Mutating an antibody Fv against a DUF4351 domain-containing protein

The surface covered by the antibody was a patch of helices, together with a short connecting loop and the C-terminal tail of the chain. It belonged to a DUF4351 domain-containing protein from Lysinibacillus sp. FSL H8-0500. All structures and binding effects here were computed rather than measured, and may be mistaken.

Target sequence: MTLAEILRNEGREEGRQEGRQEGEMQALSRMTIIQLTQKFGELPEKLKHRISQANIEALNQIVSNIFTFSDLDEVKGYLFQ

Starting heavy and light variable domains: VH: EVQLQESGPSLVKPSQTLSLTCSVTGDSITSNYWSWIRKFPGNKLEYMGYINYRGSTYYHPSLKSRISITRDTSKNQYYLQLNSVTTEDTATYYCARNQGDYWGQGTSVTVSS VL: DIVLTQSPATLSVTPGDSVSLSCRASQSVYKNLHWYQQKSHESPRLLIKYATQLESGIPSRFSGSGSGTDFTLSINSVETEDFGMYFCQQQYEQPPTFGGGTKLEIK

The predicted pose of the binder on its target:
Amino acid sequence: MTLAEILRNEGREEGRQEGRQEGEMQALSRMTIIQLTQKFGELPEKLKHRISQANIEALNQIVSNIFTFSDLDEVKGYLFQ
Amino acid sequence: EVQLQESGPSLVKPSQTLSLTCSVTGDSITSNYWSWIRKFPGNKLEYMGYINYRGSTYYHPSLKSRISITRDTSKNQYYLQLNSVTTEDTATYYCARNQGDYWGQGTSVTVSS
Amino acid sequence: DIVLTQSPATLSVTPGDSVSLSCRASQSVYKNLHWYQQKSHESPRLLIKYATQLESGIPSRFSGSGSGTDFTLSINSVETEDFGMYFCQQQYEQPPTFGGGTKLEIK
Repeated sequence: MTLAEILRNEGREEGRQEGRQEGEMQALSRMTIIQLTQKFGELPEKLKHRISQANIEALNQIVSNIFTFSDLDEVKGYLFQ
Repeated sequence: EVQLQESGPSLVKPSQTLSLTCSVTGDSITSNYWSWIRKFPGNKLEYMGYINYRGSTYYHPSLKSRISITRDTSKNQYYLQLNSVTTEDTATYYCARNQGDYWGQGTSVTVSS
Repeated sequence: DIVLTQSPATLSVTPGDSVSLSCRASQSVYKNLHWYQQKSHESPRLLIKYATQLESGIPSRFSGSGSGTDFTLSINSVETEDFGMYFCQQQYEQPPTFGGGTKLEIK
């Protein structure tokens, strides 16, 4: 294995790990939208966008409290801008 | 453990561009939100903006025309650029994760001729 | 912008006292209200997130309460290391905003 091949392999692995982390966040936000849709029905597009931008802490807060929410305004209270 | 460290000049002349770097260890900037916050003399805190894991940015409306937040995922760093500074931009600048569960040490920036 | 009004501006106490710090929002922020401590020459430190949740590593003498517009940070039996500035922050509506702070000082 040449030095050039080693450097290309390291670059490929780094790119794959970054893509996987971004994909995991996308999957978590999608699953959160699915759960909220099951409870509240179709969500406003603006709310779906905010959820798609949410970090893992906000998504965890929403999932942890989903059974206690009475409306979607409570969900917004856990979203990071 | 997550650590953030600001770096950049401590003195900038009026009308110039302030450029700061936040170096992050212990977490990837391709997860979470990465913010710039400043504290003015007199203990007033202002949220300047963020860049999130998708590369999307938000800027405080009062800064929108002259602020830019960017990142380099290969270096695990994100950056603040504030154009056309005045003495009113004199502050301690912090980088922070999310709602502020981790903060850098802060870097004091003075804008003066 | 959502204005957060903290009161009192200064609170002078003796170690061992229990205190409450107020943060009032100009409109509902639901639970999206966070509390920070900043000691002299230090960076802010997150104490309470989402109004009531104690951050990992923060002593249990700190607690938060409230939702909507009225929020309280409580410190049970103040210790000498607790003196400094306390800020509340909301991130419910853009722009995120901070309160003006409460200075907790030794009497």

Residues are numbered sequentially along each chain, not by an antibody convention. Antibody residues are marked heavy or light, and all others belong to the target. At the outset, the heavy chain lay over Met25 and the stretch from Ser52 to Asn55, the light chain covered Glu57, Gln61 and the helix around Gly77, and the chains met at Phe80 and Gln81. Each variant was built on the best design so far, the incumbent, and compared with it.

The light Y92D form was predicted to perform far worse than the incumbent. Light Tyr92, in CDR-L3, had rested against Lys76 and Gly77 while its backbone hydrogen-bonded to Gln81. The variant could not be placed reliably on the target. Glycine leaves a flat spot on a helix, which a ring probably covers better than a short, charged side chain.

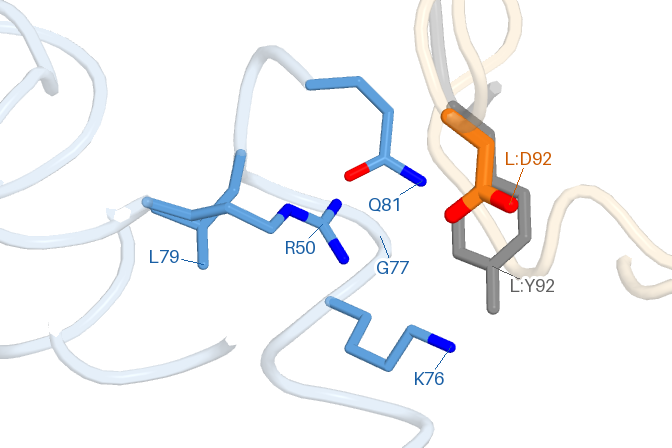
Light Y92D near Lys76, Gly77 and Gln81, with the old side chain gray, the new one orange and target residues blue. Throughout, dashed lines are the polar contacts of just the one model drawn; the text goes by what most predictions agree on, which may be fewer bonds.

The light K31G+E93L variant was expected to lose a great deal of affinity. Light Lys31 in CDR-L1 had only grazed Gly77 and Tyr78, and light Glu93 in CDR-L3 had brushed Gln81, yet no dependable complex emerged. Such faint contacts did not explain the loss.

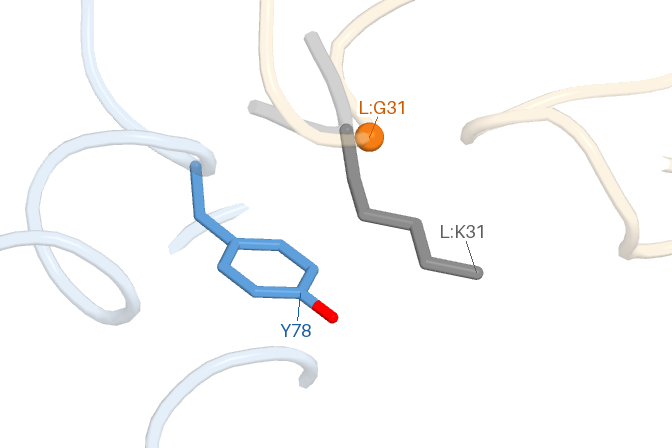
Light K31G beside Tyr78.

With heavy Y50Q + light Y92E, the modelled binder held the target far less firmly. Heavy Tyr50, in CDR-H2, had lain against Phe80 and Gln81 and hydrogen-bonded to the Gln81 backbone. Its ring and that of light Tyr92 were removed together, leaving the binding position uncertain and the blame impossible to divide.

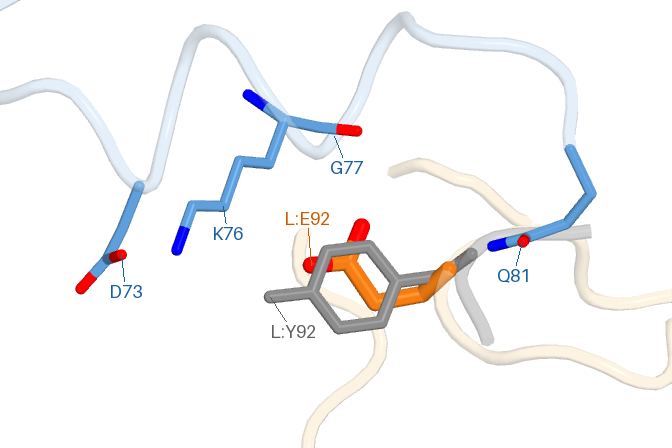
Light Y92E laid onto the earlier pose, near Lys76, Gly77 and Gln81.

In a word, the prediction for heavy Y50F + light Q91V was neutral. Heavy Phe50 kept the packing on Phe80 and Gln81 without the hydrogen bond, while light Val91 in CDR-L3 only skimmed Phe80, where glutamine had packed. This suggested that the ring at heavy 50 mattered more than its hydroxyl, although new contacts, including heavy Tyr47 on Phe80, may have compensated.

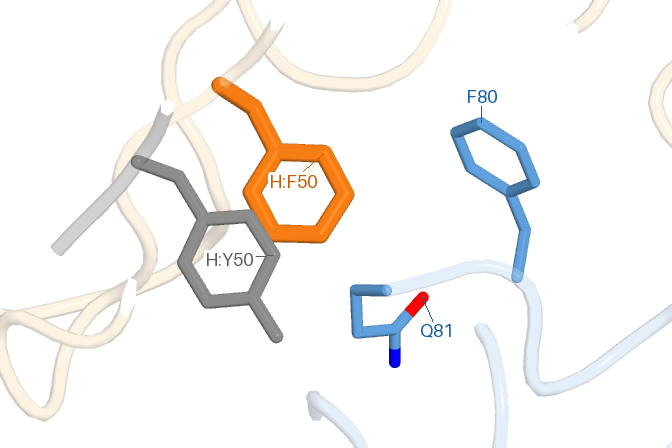
Heavy Y50F with Phe80 and Gln81.

Modeling suggested that, upon light Y50S, the binder lost much of its affinity. Light Tyr50, in CDR-L2, had spanned Glu57, Gln61 and Tyr78 and hydrogen-bonded to the Tyr78 backbone. Serine retains a hydroxyl but presumably lacked the reach to bridge these helices, and no trustworthy pose was found.

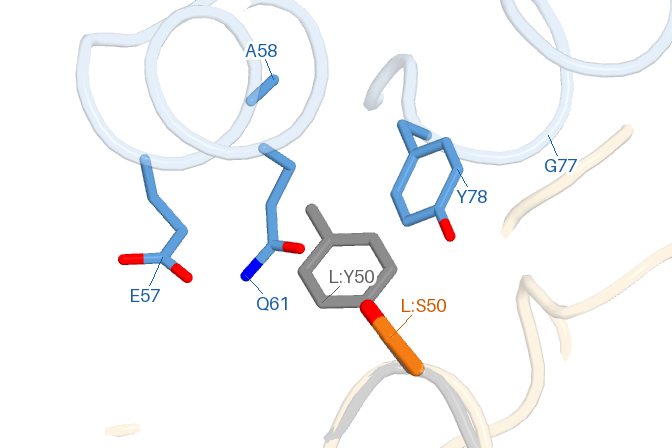
Light Y50S laid onto the earlier pose, near Glu57, Gln61 and Tyr78.

The heavy Y53D form performed worse than the incumbent in the prediction. Heavy Tyr53, in CDR-H2, had packed on Met25 and hydrogen-bonded to the backbones of Ser52 and Ala54. The shorter aspartate merely brushed Met25 and Asn55, and neighbouring heavy Asn52 lost its bond to Gln53.

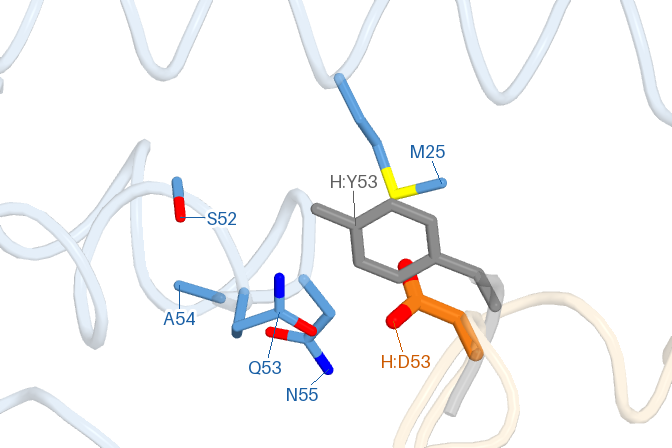
Heavy Y53D with Met25 and the stretch from Ser52 to Asn55.

The heavy Y53D+N98Q variant was predicted to gain affinity, and it became the incumbent. Heavy Gln98, in CDR-H3, kept the hydrogen bond that asparagine had made to Asn55. Heavy Asp53 now packed on Met25, and heavy Gln99 reached Glu57. Since Y53D alone had fared worse, N98Q made the difference in this background, perhaps because a longer amide let the loops settle differently while still holding Asn55.

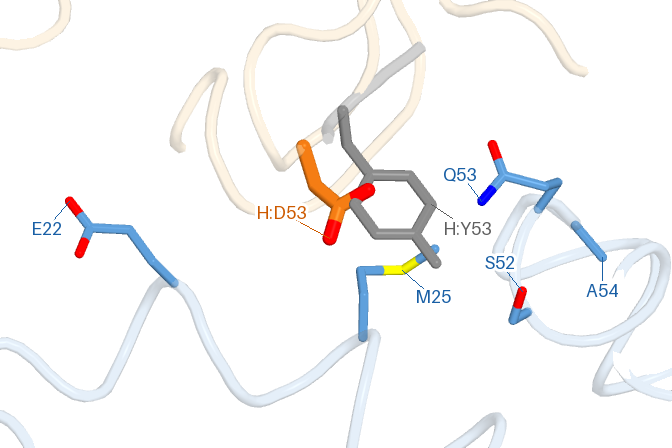
Heavy Y53D with Glu22, Met25, Ser52, Gln53 and Ala54.

With heavy Y33G + light E93Y, the binder was computed to hold the target less firmly. Heavy Tyr33, in CDR-H1, had covered Met25 and the stretch from Gln53 to Asn55. Glycine made no lasting contact, and the bond from heavy Gln98 to Asn55 disappeared. Light Tyr93 added packing on Gln81, apparently too little to offset these losses.

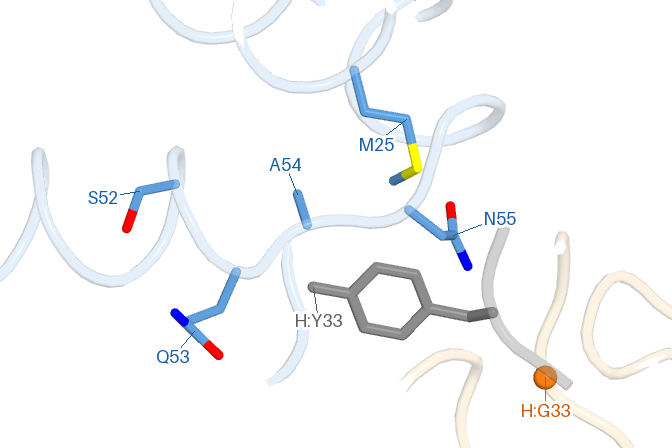
Heavy Y33G with Met25, Gln53, Ala54 and Asn55.

The modelled verdict on light Q91L+Q94S was, in a word, better, and the pair was carried forward. Both CDR-L3 glutamines had packed on Phe80. Light Ser94 still did and light Leu91 touched it only lightly, while heavy Tyr50 regained its lapsed contact with Phe80 and heavy Tyr58 joined in. The changes may have made room for aromatic packing, though neither was tested alone.

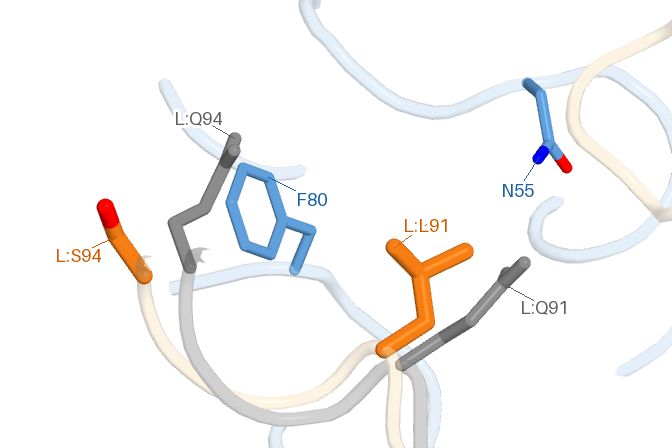
Light Q91L+Q94S with Asn55 and Phe80.

Upon heavy Y33F, modeling indicated a gain in affinity, giving a new incumbent. Heavy Tyr33 had been hydrogen-bonding to the backbones of Gln53 and Ala54. Phenylalanine gave up those bonds and the packing on Met25 and Gln53, but stayed on Ala54 and Asn55. Heavy Asn32 and heavy Gln99 formed hydrogen bonds to Asn55, so removing the hydroxyl plausibly let these amides approach it.

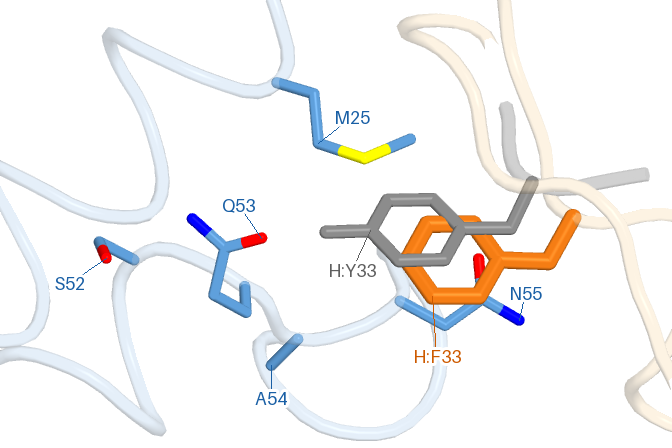
Heavy Y33F with Met25, Gln53, Ala54 and Asn55.

The heavy Y50V form was predicted to fall far short of the incumbent. Where heavy Tyr50 had packed on Phe80, valine only grazed Thr68 in a shifted complex, and bonds to Asn55 and the Ser52 backbone were lost. Taken with the phenylalanine and glutamine variants, this pointed to a need for a ring, not just a hydrophobic group.

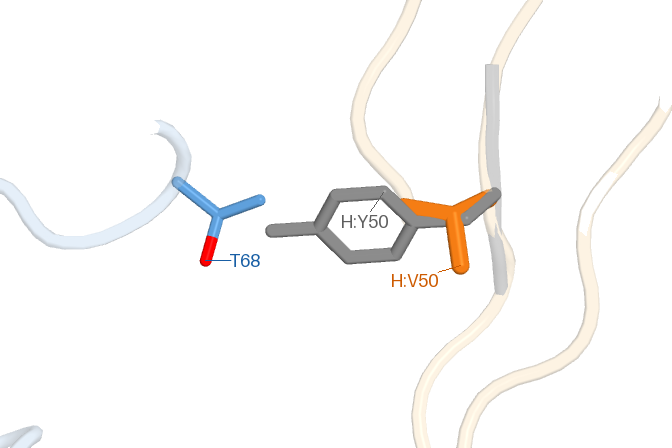
Heavy Y50V near Thr68, with the old binder laid onto the new pose.

The heavy D53Y reversion was expected to lose affinity. Tyrosine packed on Glu22 as well as Met25, and nearby heavy residues reached Glu18 and Gln21. However, heavy Asn32 and heavy Gln99 released Asn55, and heavy Arg54 released Ser52. Tyrosine had beaten aspartate in the starting design, so the preference here evidently depended on the surrounding mutations.

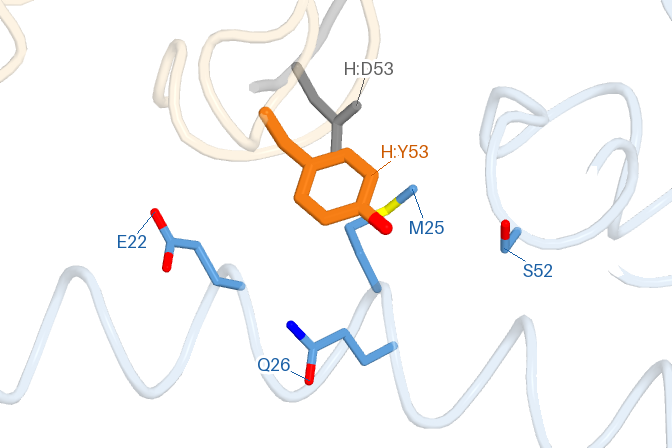
Heavy D53Y with Glu22, Met25, Gln26 and Ser52.

With light S94L, the predicted grip on the target was far weaker. Light Ser94 had packed on Phe80, and with leucine the complex could not be modelled with confidence. Glutamine had been accommodated earlier, so branching or lost polarity seemed a likelier cause than size alone.

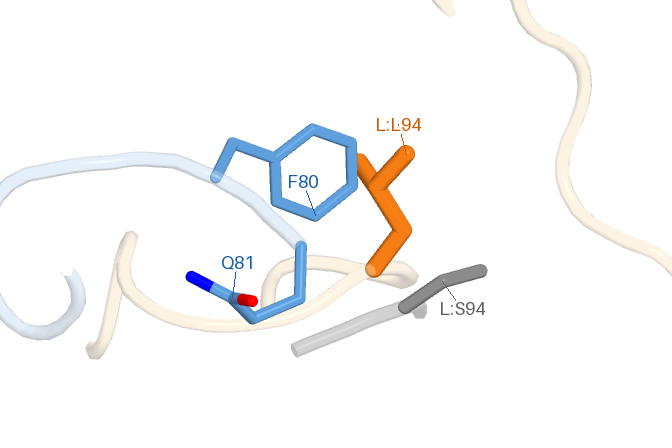
Light S94L laid onto the earlier pose, beside Phe80 and Gln81.

Put briefly, light N32P was computed to be much worse. Light Asn32, in CDR-L1, had hydrogen-bonded to the Gly77 backbone. Proline, which cannot donate a hydrogen bond and constrains its loop, packed on Tyr78 instead. The binder shifted, and light Tyr30 left Gly77, suggesting that the asparagine had helped to register the loop on this helix.

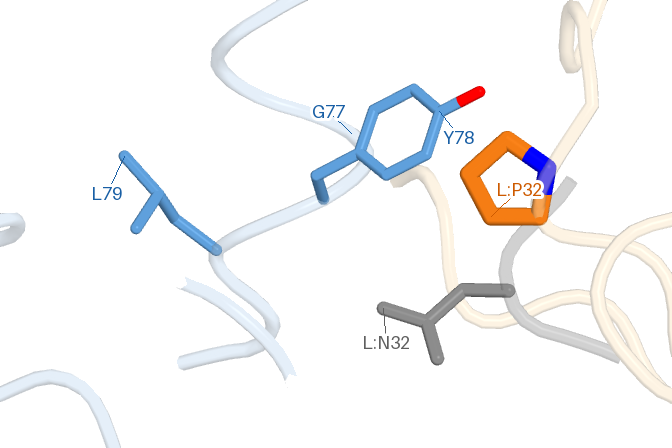
Light N32P with Gly77, Tyr78 and Leu79.

Modeling suggested a large loss of affinity upon light K31W+Y92V. Light Trp31 packed on Glu74, Gly77 and Tyr78 and hydrogen-bonded to Tyr78, which lysine had scarcely touched. Light Val92 kept the backbone bond to Gln81 but lost the tyrosine's packing on Gly77 and Gln81, and heavy Asn32 and heavy Gln99 let go of Asn55. Either mutation could have been responsible, though every variant lacking light Tyr92 had fared poorly.

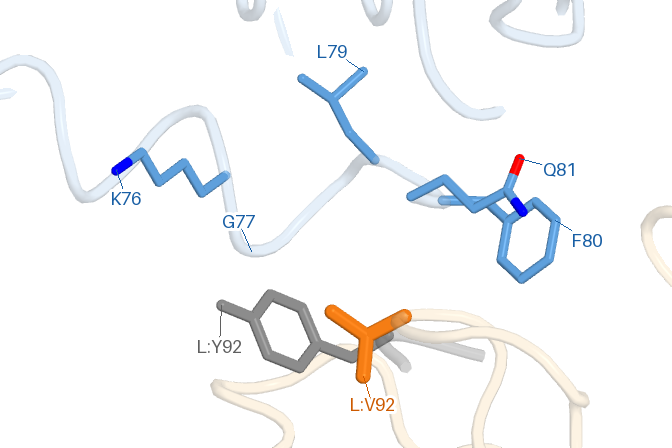
Light Y92V with Lys76, Gly77, Phe80 and Gln81.

The heavy D53E + light Y30W form was predicted to perform far below the incumbent. Heavy Glu53 reached beyond Met25 to Asn55 and Ile56, bonding to the Ile56 backbone. Light Trp30, in CDR-L1, added Glu74 to the tyrosine's contacts with Asp73 and Gly77. Meanwhile heavy Asn32 and heavy Gln98 lost Asn55, and heavy Phe33 lost Ala54. The larger side chains seemed to win local contacts at the expense of the central loop.

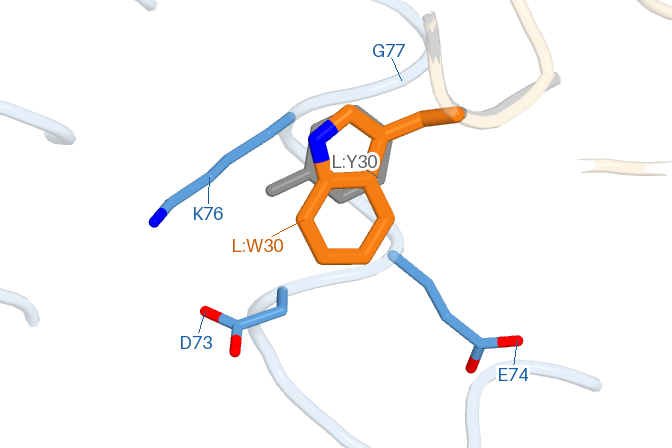
Light Y30W near Asp73, Glu74 and Gly77, with the old binder laid onto the new pose.

The heavy F33S+Q98T variant was expected to give up much of the affinity. Heavy Phe33 had packed on Ala54 and Asn55, and heavy Gln98 had bonded to Asn55. Both shorter replacements ended up against Gln81 as the binder moved, and heavy Asn32 and heavy Gln99 also lost Asn55. Removing ring and amide together probably left that loop unanchored.

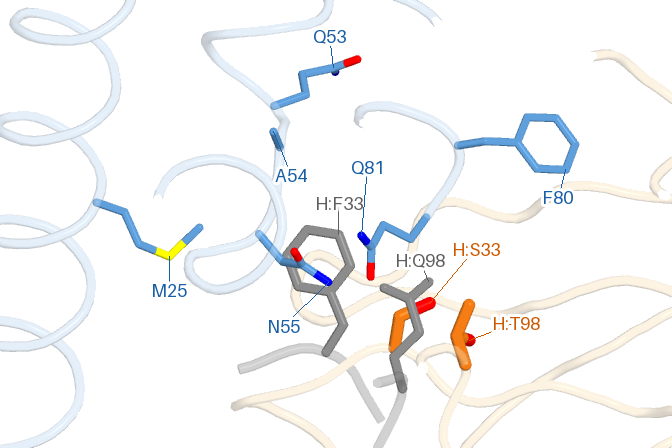
Heavy F33S+Q98T with Ala54, Asn55, Phe80 and Gln81.

The best design overall therefore carried heavy Y33F+Y53D+N98Q and light Q91L+Q94S. Its interface was modelled with confidence, and it was predicted to bind far better than the starting design.

Final sequences: VH: EVQLQESGPSLVKPSQTLSLTCSVTGDSITSNFWSWIRKFPGNKLEYMGYINDRGSTYYHPSLKSRISITRDTSKNQYYLQLNSVTTEDTATYYCARQQGDYWGQGTSVTVSS VL: DIVLTQSPATLSVTPGDSVSLSCRASQSVYKNLHWYQQKSHESPRLLIKYATQLESGIPSRFSGSGSGTDFTLSINSVETEDFGMYFCQQLYESPPTFGGGTKLEIK

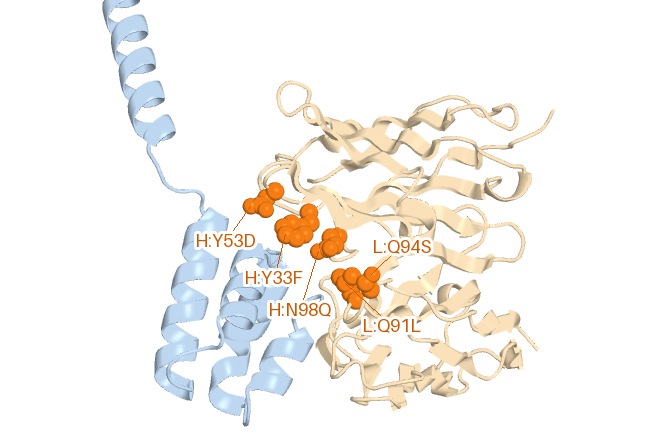
The final complex, with the target pale blue, the binder pale orange and the side chains that differ from the start as orange spheres.

At the Ala54 and Asn55 loop, the predictions favored a ring at heavy 33, preferably phenylalanine, with amides at heavy 32, 98 and 99 hydrogen-bonding to Asn55. In that setting they preferred aspartate at heavy 53 against Met25, beside heavy Arg54 on the Ser52 backbone. Around Phe80 they favored an aromatic residue at heavy 50, supported by heavy Tyr58 and light Pro96, with leucine at light 91 paired with serine at light 94. Along the helices they favored keeping light Tyr30 and light Tyr92 over Gly77, light Asn32 on its backbone, and light Tyr50 across Glu57, Gln61 and Tyr78. The salt bridge from light Lys49 to Glu57 and the bond from light Gln53 to Gln61 remained, but were never tested by mutation.

The predictions disfavored replacing those rings with small or charged residues, putting proline at light 32 or leucine at light 94, and adding bulk that gained peripheral contacts while loosening the hydrogen bonds to Asn55.